Mutating a nanobody against the ATP synthase epsilon chain

The target is the ATP synthase epsilon chain of Prochlorococcus marinus: MSLTLRVLAPDQSVFDGTAEEVILPSTTGLIGILPGHISLVTALDIGVMRVRTNGAWNSIALMGGFAEVEADDVTVLVNGAELGDSIDATTAEAELEQAKAKVSQMEGQEPSTEKIKAQQTFNRARARVQATK

The starting binder is a nanobody, numbered sequentially along its chain: QVQLQESGGGSVQPGGSLTLSCAASGYDYKVHLWGWFRQAPGKENEGVAAISTRHGLTTYADSVKGRFTISRDNAKDTVYLRMNSLKPEDTAIYYCASIHTVKGTGIPEVYWGQGTQVTVSS

Predicted starting complex, target first:
């Protein structure tokens, strides 16, 4: 038994294949999907989706969006996605350090658009690093 | 080829309401999932709401729960976003997105609309 998984971002399909299990970074927490799962639609965090194929786990960084599960089809519609294997870990770590420094720099400041953007950049960078591991 | 067209945007005062619509048109296709996304000035695009076509299952971003309602009319290939109790923070370009299966190939594809502006100001 297997799932069909498609991860769709603007301009491309990032993953199209079968999976034994999918773990989704839902806004309500991690959700594990196995064959036979009931139908659902969920919002997704900026985070890491994990996919098990042929007994091995792989990661996909997701920049937020939605997922639908229907009759063993898992469809992920997101703002952006990257296969963990395609991310240069050294570059991702450097970007995370820069984003973390920016957030720390603004600690204690009043809420602002700049502060929100810095936090989002940090969340995205963290997800990309996590996807490499 | 599938095209999505949003409509219903405009300007309203805080506390006001708007209903957005998005109609799909084009060659032989079947829509499986509708989504609304928005991009506020200076911010990244974010998901707002989604609805499945078969079962009508819905999900919402926390920031809009209780104020926005997504619905669909499968016969018209149209999705709606009813927005109540609008706030200045809801000011954004709203984009419709859909996942289609093209008849004949069975391959799912995603399509995005051009966007419609919603402005909430006093």
């Amino acid at each position: 038994m297997s799932l069909t998984l498609r991860v769709l971002a603007p301009d491309q399909s990032v993953f199209d294949g079968t999976a034994e299990e999918v773990i989704l970074p839902s806004t309500t927490g991690l959700i594990g999907i196995l064959p036979g799962h009931i139908s659902l639609v969920t919002a997704l965090d900026i985070g890491v989706m994990r996919v098990r194929t042929n007994g091995a786990w792989n990661s996909i960084a997701l920049m937020g969006g939605f997922a639908e599960v229907e009759a063993d089809d898992v469809t992920v519609l997101v703002n952006g996605a990257e296969l963990g294997d395609s991310i240069d870990a050294t570059t991702a770590e450097a970007e995370l350090e820069q984003a973390k420094a920016k957030v720390s720099q603004m600690e204690g400041q009043e809420p602002s658009t700049e502060k929100i953007k810095a936090q989002q950049t940090f969340n995205r960078a963290r997800a990309r690093v996590q996807a490499t591991k | 080829q599938v095209q999505l067209q949003e409509s219903g945007g405009g300007s309203v005062q805080p506390g006001g309401s708007l209903t957005l619509s998005c109609a799909a048109s084009g060659y032989d296709y079947k829509v499986h999932l509708w989504g609304w996304f928005r991009q506020a000035p200076g911010k990244e695009n974010e998901g707002v709401a989604a609805i499945s076509t078969r079962h009508g299952l819905t999900t919402y971003a926390d920031s809009v729960k209780g104020r926005f309602t997504i619905s669909r009319d499968n016969a018209k290939d149209t999705v709606y976003l009813r927005m109540n109790s609008l706030k200045p923070e809801d000011t954004a370009i709203y984009y419709c997105a859909s996942i289609h299966t093209v008849k004949g190939t069975g391959i799912p594809e995603v399509y995005w609309g051009q966007g419609t502006q919603v402005t909430v100001s006093s």

All structures and mutation effects described here come from a prediction model's assessment of the interface, and none is measured.

The first trial combines Ala50Ser and Leu57Tyr in the binder's CDR2, and the calculation strongly disfavors it. In the starting design, our initial baseline, Ala50 rests against target Phe66, and Leu57 against target Ser39, Leu40 and Val41. The variant cannot be placed reliably. Added polarity or bulk may disturb this largely nonpolar patch, but neither mutation can be blamed alone.

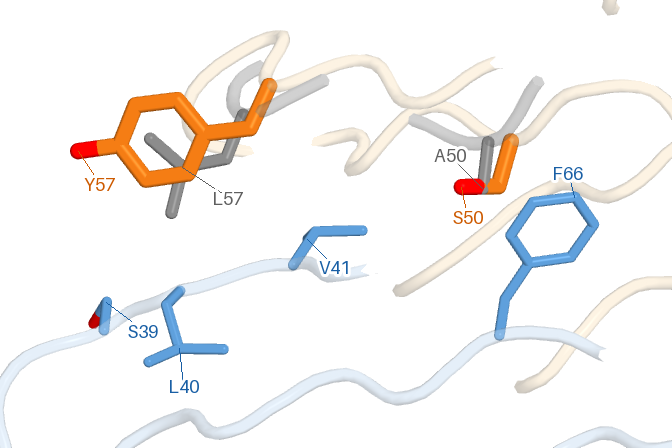
Leu57Tyr and Ala50Ser near target Ser39, Leu40, Val41 and Phe66, with old side chains gray, new ones orange and target residues blue. Only one of the repeated predictions is pictured each time, with dashes for its possible hydrogen bonds; the text goes by what most predictions agree on, which may be fewer bonds.

With Ala50Trp and Ser52Leu, also in CDR2, the nanobody is far less likely to bind, by the model. Ala50 meets target Phe66, while Ser52 only grazes target Val41 and Glu68. Both replacements are larger, so crowding could explain why no dependable binding arrangement emerges.

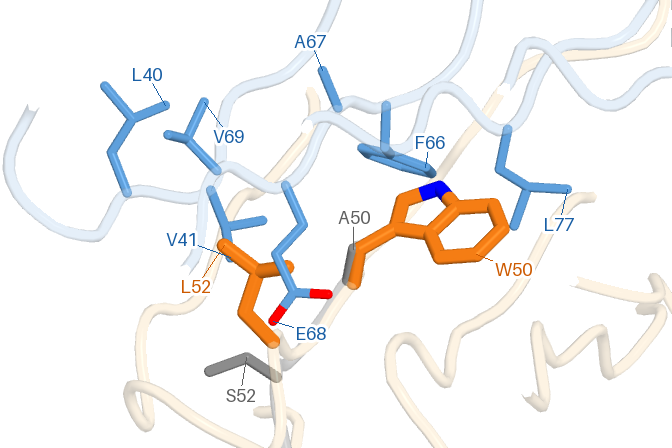
Ala50Trp and Ser52Leu laid onto the baseline's pose, near target Val41, Phe66, Glu68 and Leu77.

Leu33Ala, in CDR1, is heavily disfavored too. The leucine lies against target Val41 and Glu68, and without it the predicted complex becomes uncertain. This single mutation suggests that the side chain fills space needed to support the interface or the binder's loops.

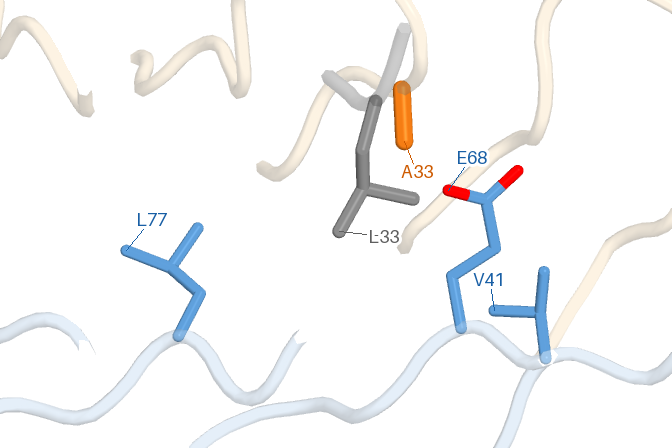
Leu33Ala beside target Val41, Glu68 and Leu77.

Pairing Ser52Leu with Thr59Phe makes predicted binding much less likely. Thr59, in CDR2, touches target Val41, Thr42 and Phe66 and hydrogen-bonds to the backbone of Ala43. Phenylalanine has no hydroxyl to offer, and both mutations add bulk, though the model's placement is too uncertain to show what happens.

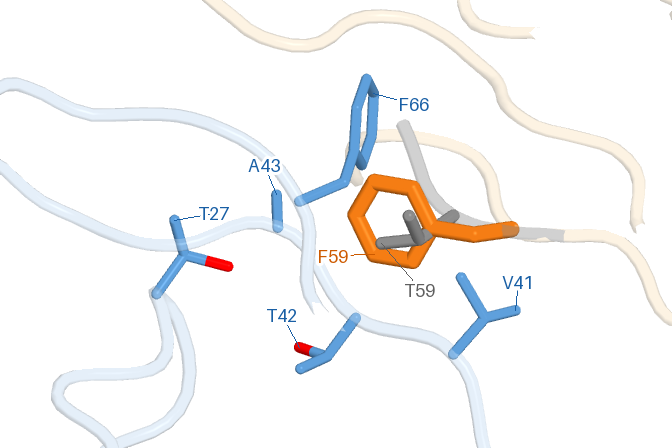
Thr59Phe near target Val41, Thr42, Ala43 and Phe66.

The calculation favors His55Ser, in CDR2, which becomes the baseline. The histidine's hydrogen bond to target Glu70 gives way to glancing contact with Ser39 and Glu70, and binder Leu33 loses touch with target Val41. However, binder Ser52 now hydrogen-bonds to target Glu68, and binder Arg54 trades its salt bridge with Glu70 for one with Glu68. The smaller residue may let its neighbors settle more comfortably.

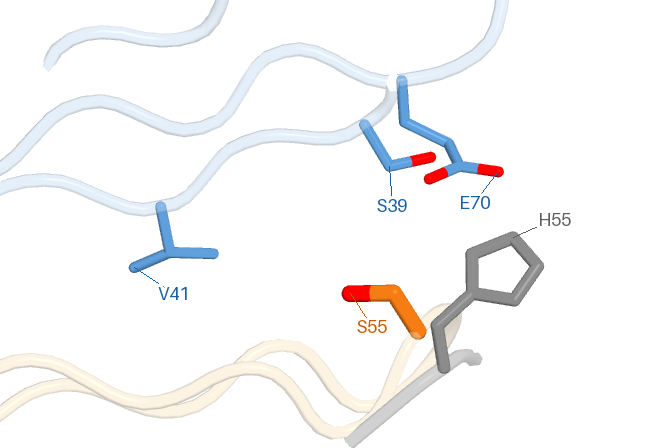
His55Ser beside target Ser39, Val41 and Glu70.

Arg54Met with Ser55Tyr fares far worse in the calculation. Arg54 forms salt bridges with target Glu68 and Asp73, whereas methionine merely brushes Glu70. Tyr55 adds contact with target Ser39 and Glu70, but this apparently cannot replace a positive charge facing an acidic surface.

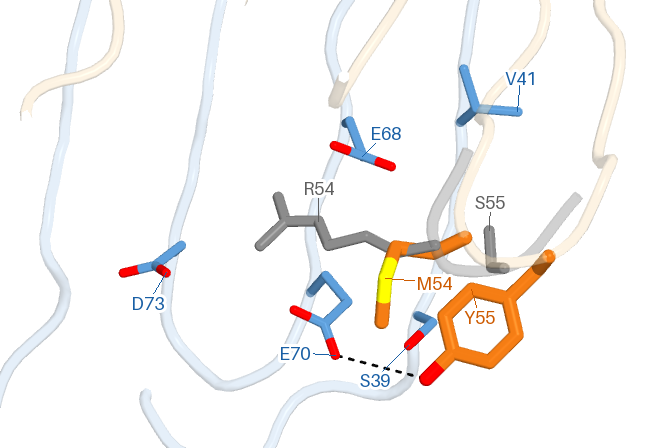
Arg54Met and Ser55Tyr near target Ser39, Glu68, Glu70 and Asp73.

Leu57Glu leaves the nanobody less likely to bind, by the model. Glutamate keeps the contacts with target Leu40 and Val41 but loses Ser39. Placing a charge against nonpolar residues probably costs hydration without supplying a partner in return.

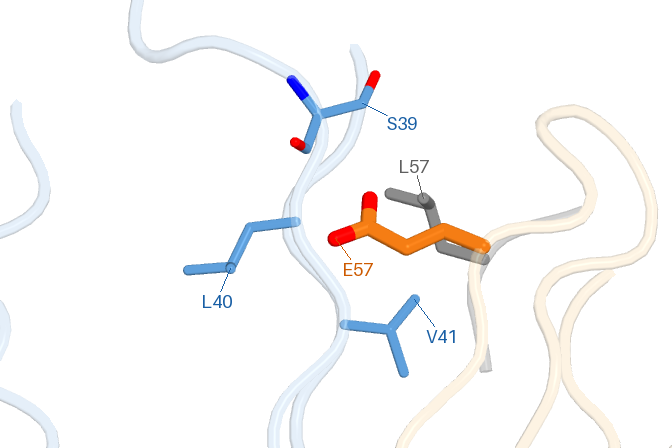
Leu57Glu against target Ser39, Leu40 and Val41.

The next trial joins Ser52Lys to Ala97Ser, Ile99Pro and Val110Ile in CDR3, and is strongly disfavored. In the baseline, Ser52 hydrogen-bonds to target Glu68, Ala97 skims Leu77, Ile99 covers Leu8, Thr75 and Leu77, and Val110 meets Leu8. The variant has no trustworthy placement. Lysine could crowd its site and proline could distort the loop, but their effects cannot be separated from the rest.

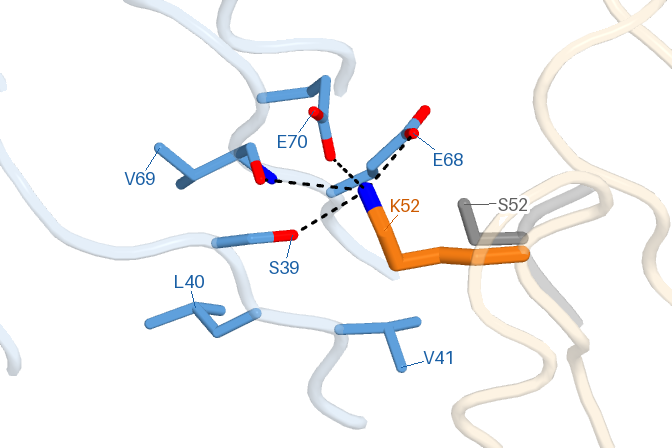
Ser52Lys near target Val41, Glu68 and Glu70.

His32Lys in CDR1 and Thr53Ala in CDR2 together make binding more likely, by the model, and both enter the baseline. Where histidine only grazed target Glu68, lysine forms salt bridges with Glu68 and Asp73 and touches Thr75. Binder Arg54 shifts its salt bridge from Glu68 to Glu70. Position 53 has no lasting target contact either way, so charge pairing is a plausible explanation, although lysine is not tested alone.

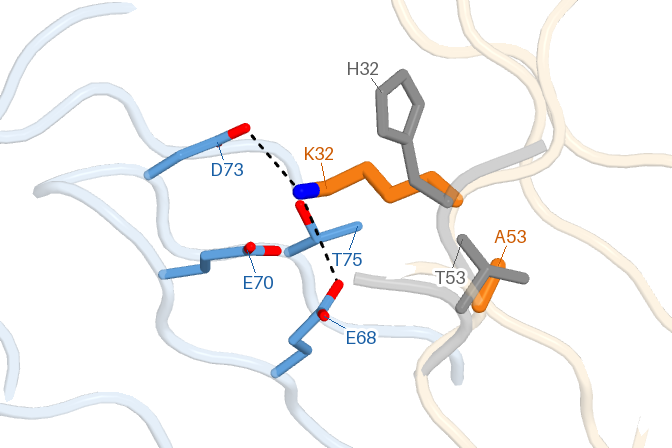
His32Lys and Thr53Ala near target Glu68, Glu70, Asp73 and Thr75.

Predicted binding falls sharply with Leu33Phe and Ala50Arg. Leu33 sits against target Glu68 and Ala50 against Phe66, and the model cannot settle on a complex once they change. The larger side chains may not fit, and arginine brings charge to a nonpolar contact.

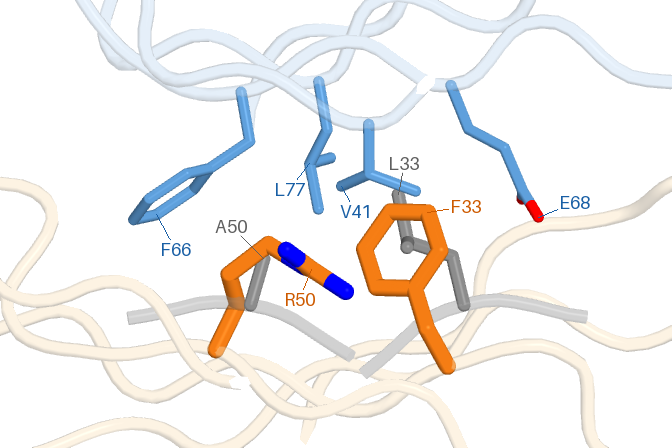
Ala50Arg and Leu33Phe near target Val41, Phe66, Glu68 and Leu77.

Lys32Tyr with Thr59Arg is disfavored. Tyrosine loses the salt bridges to target Glu68 and Asp73 and makes only faint contact with Glu68 and Thr75. Arginine keeps threonine's neighbors but hydrogen-bonds to the backbone of target Val41 instead of Ala43. Binder Arg54 swings back from Glu70 to Glu68, and framework Glu44 gains a salt bridge to target Arg124, apparently without making up the loss.

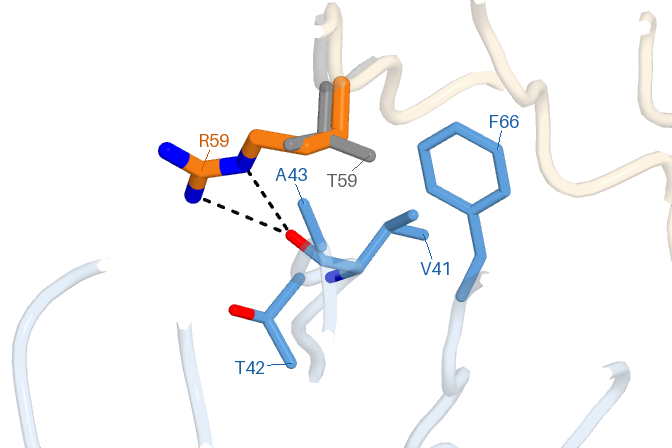
Thr59Arg beside target Val41, Thr42, Ala43 and Phe66.

The model rates Ser52His with Leu57Val far less likely to bind. Histidine touches target Val41 and Glu68 but loses serine's hydrogen bond, while the shorter valine loses steady contact with the target. Binder Lys32 also lets go of target Asp73 and Thr75, suggesting that the disturbance spreads beyond CDR2.

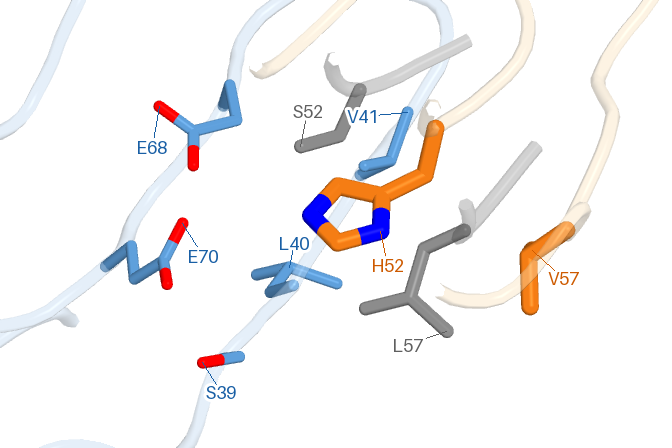
Ser52His and Leu57Val near target Ser39, Leu40, Val41 and Glu68.

Arg54Lys, Ile99Val, Pro108Leu and Val110Ser are favored as a group, and all carry into the baseline. Lys54 keeps the salt bridge to target Glu70, Val99 still covers Leu8, Thr75 and Leu77, and Ser110 still meets Leu8. Leu108, in CDR3, adds target Thr75 to proline's contact with Arg6. Binder Gly106 gains a backbone hydrogen bond to target Arg6, and framework Trp112 reaches Leu77. CDR3 may fit the target's strands more closely, but no single mutation can be credited.

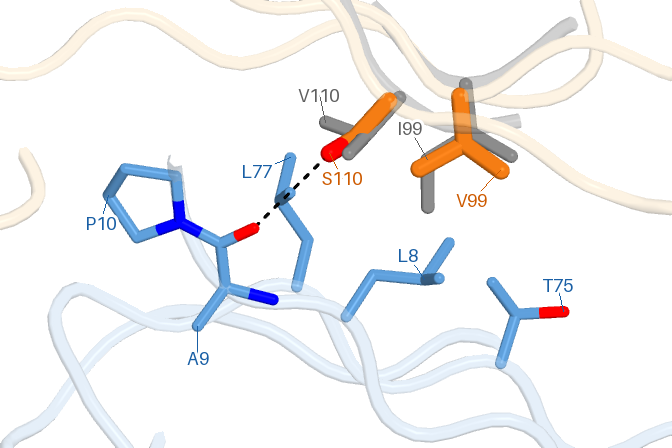
Ile99Val and Val110Ser near target Leu8, Pro10, Thr75 and Leu77.

Ser110Ala leaves the calculation essentially unchanged, so serine stays. Both residues touch target Leu8, which suggests the hydroxyl is dispensable. Framework Asn45 loses a hydrogen bond to target Asn79 at little apparent cost.

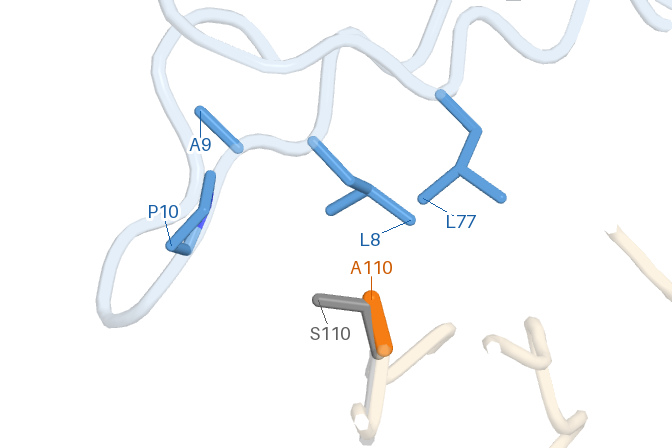
Ser110Ala beside target Leu8, Pro10 and Leu77.

Leu33His with Ser110Ile is strongly disfavored. Histidine gains a hydrogen bond to target Glu68 and contact with Thr75, but binder Lys32 loses its hold on both, so the neighbors may be competing. Ile110 meets target Leu77 instead of Leu8, and binder Asn45 loses a hydrogen bond to Asn79. Either mutation could be responsible.

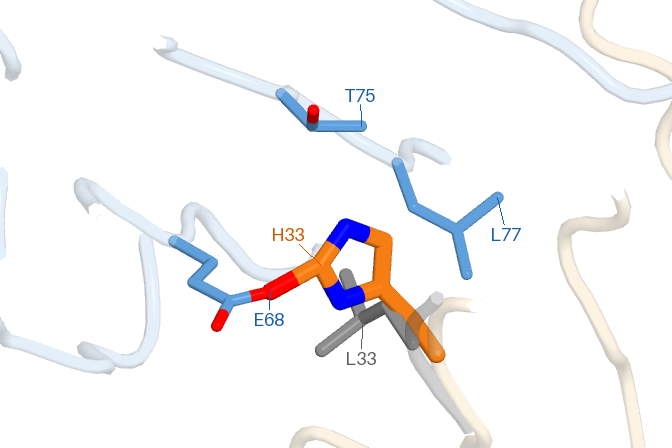
Leu33His near target Glu68, Thr75 and Leu77.

With Leu108Asp, the nanobody is about as likely to bind as before, by the model, and leucine is retained. Aspartate forms a salt bridge with target Arg6 but leaves Thr75 and sits near the similarly charged Asp73. Binder Lys32 loses its bridge to target Glu68, hydrogen-bonds to Thr75 and approaches the positive Arg6. The gains and losses seem to cancel.

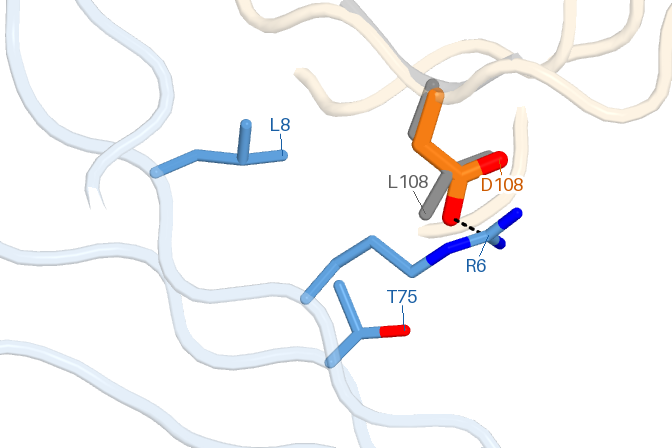
Leu108Asp near target Arg6, Leu8 and Thr75.

The best design overall carries His32Lys, Thr53Ala, Arg54Lys, His55Ser, Ile99Val, Pro108Leu and Val110Ser. The model is confident in its interface and rates it far more likely to bind than the start.

Its sequence is: QVQLQESGGGSVQPGGSLTLSCAASGYDYKVKLWGWFRQAPGKENEGVAAISAKSGLTTYADSVKGRFTISRDNAKDTVYLRMNSLKPEDTAIYYCASVHTVKGTGILESYWGQGTQVTVSS

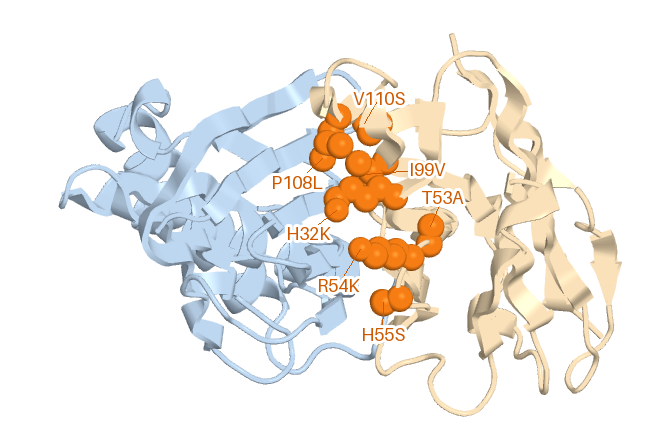
The final complex, with the target pale blue, the binder pale orange and side chains that differ from the start shown as orange spheres.

Against this target, the predictions favor positive side chains at binder positions 32 and 54, facing the acidic Glu68, Glu70 and Asp73, with small serines at 52 and 55. They favor leucine at 33 beside target Glu68, leucine at 57 over Ser39, Leu40 and Val41, alanine at 50 against Phe66, and threonine at 59 bonded to the Ala43 backbone. In CDR3, a branched nonpolar residue at 99 suits target Leu8 and Leu77, serine or alanine serves at 110, and leucine or aspartate serves at 108 near Arg6. The framework contacts, never mutated, include Phe37 against target Phe66 and Leu77, Glu44 with Arg124, Asn45 with Asn79, and Trp112 against Pro10 and Leu77.

The predictions argue against shrinking Leu33 to alanine or putting a negative charge at 57. Less certainly, because these mutations come in combinations, they disfavor enlarging 50 or 52 and removing the positive charge at 32 or 54. A new hydrogen bond or salt bridge may bring no predicted benefit if it displaces a neighbor's.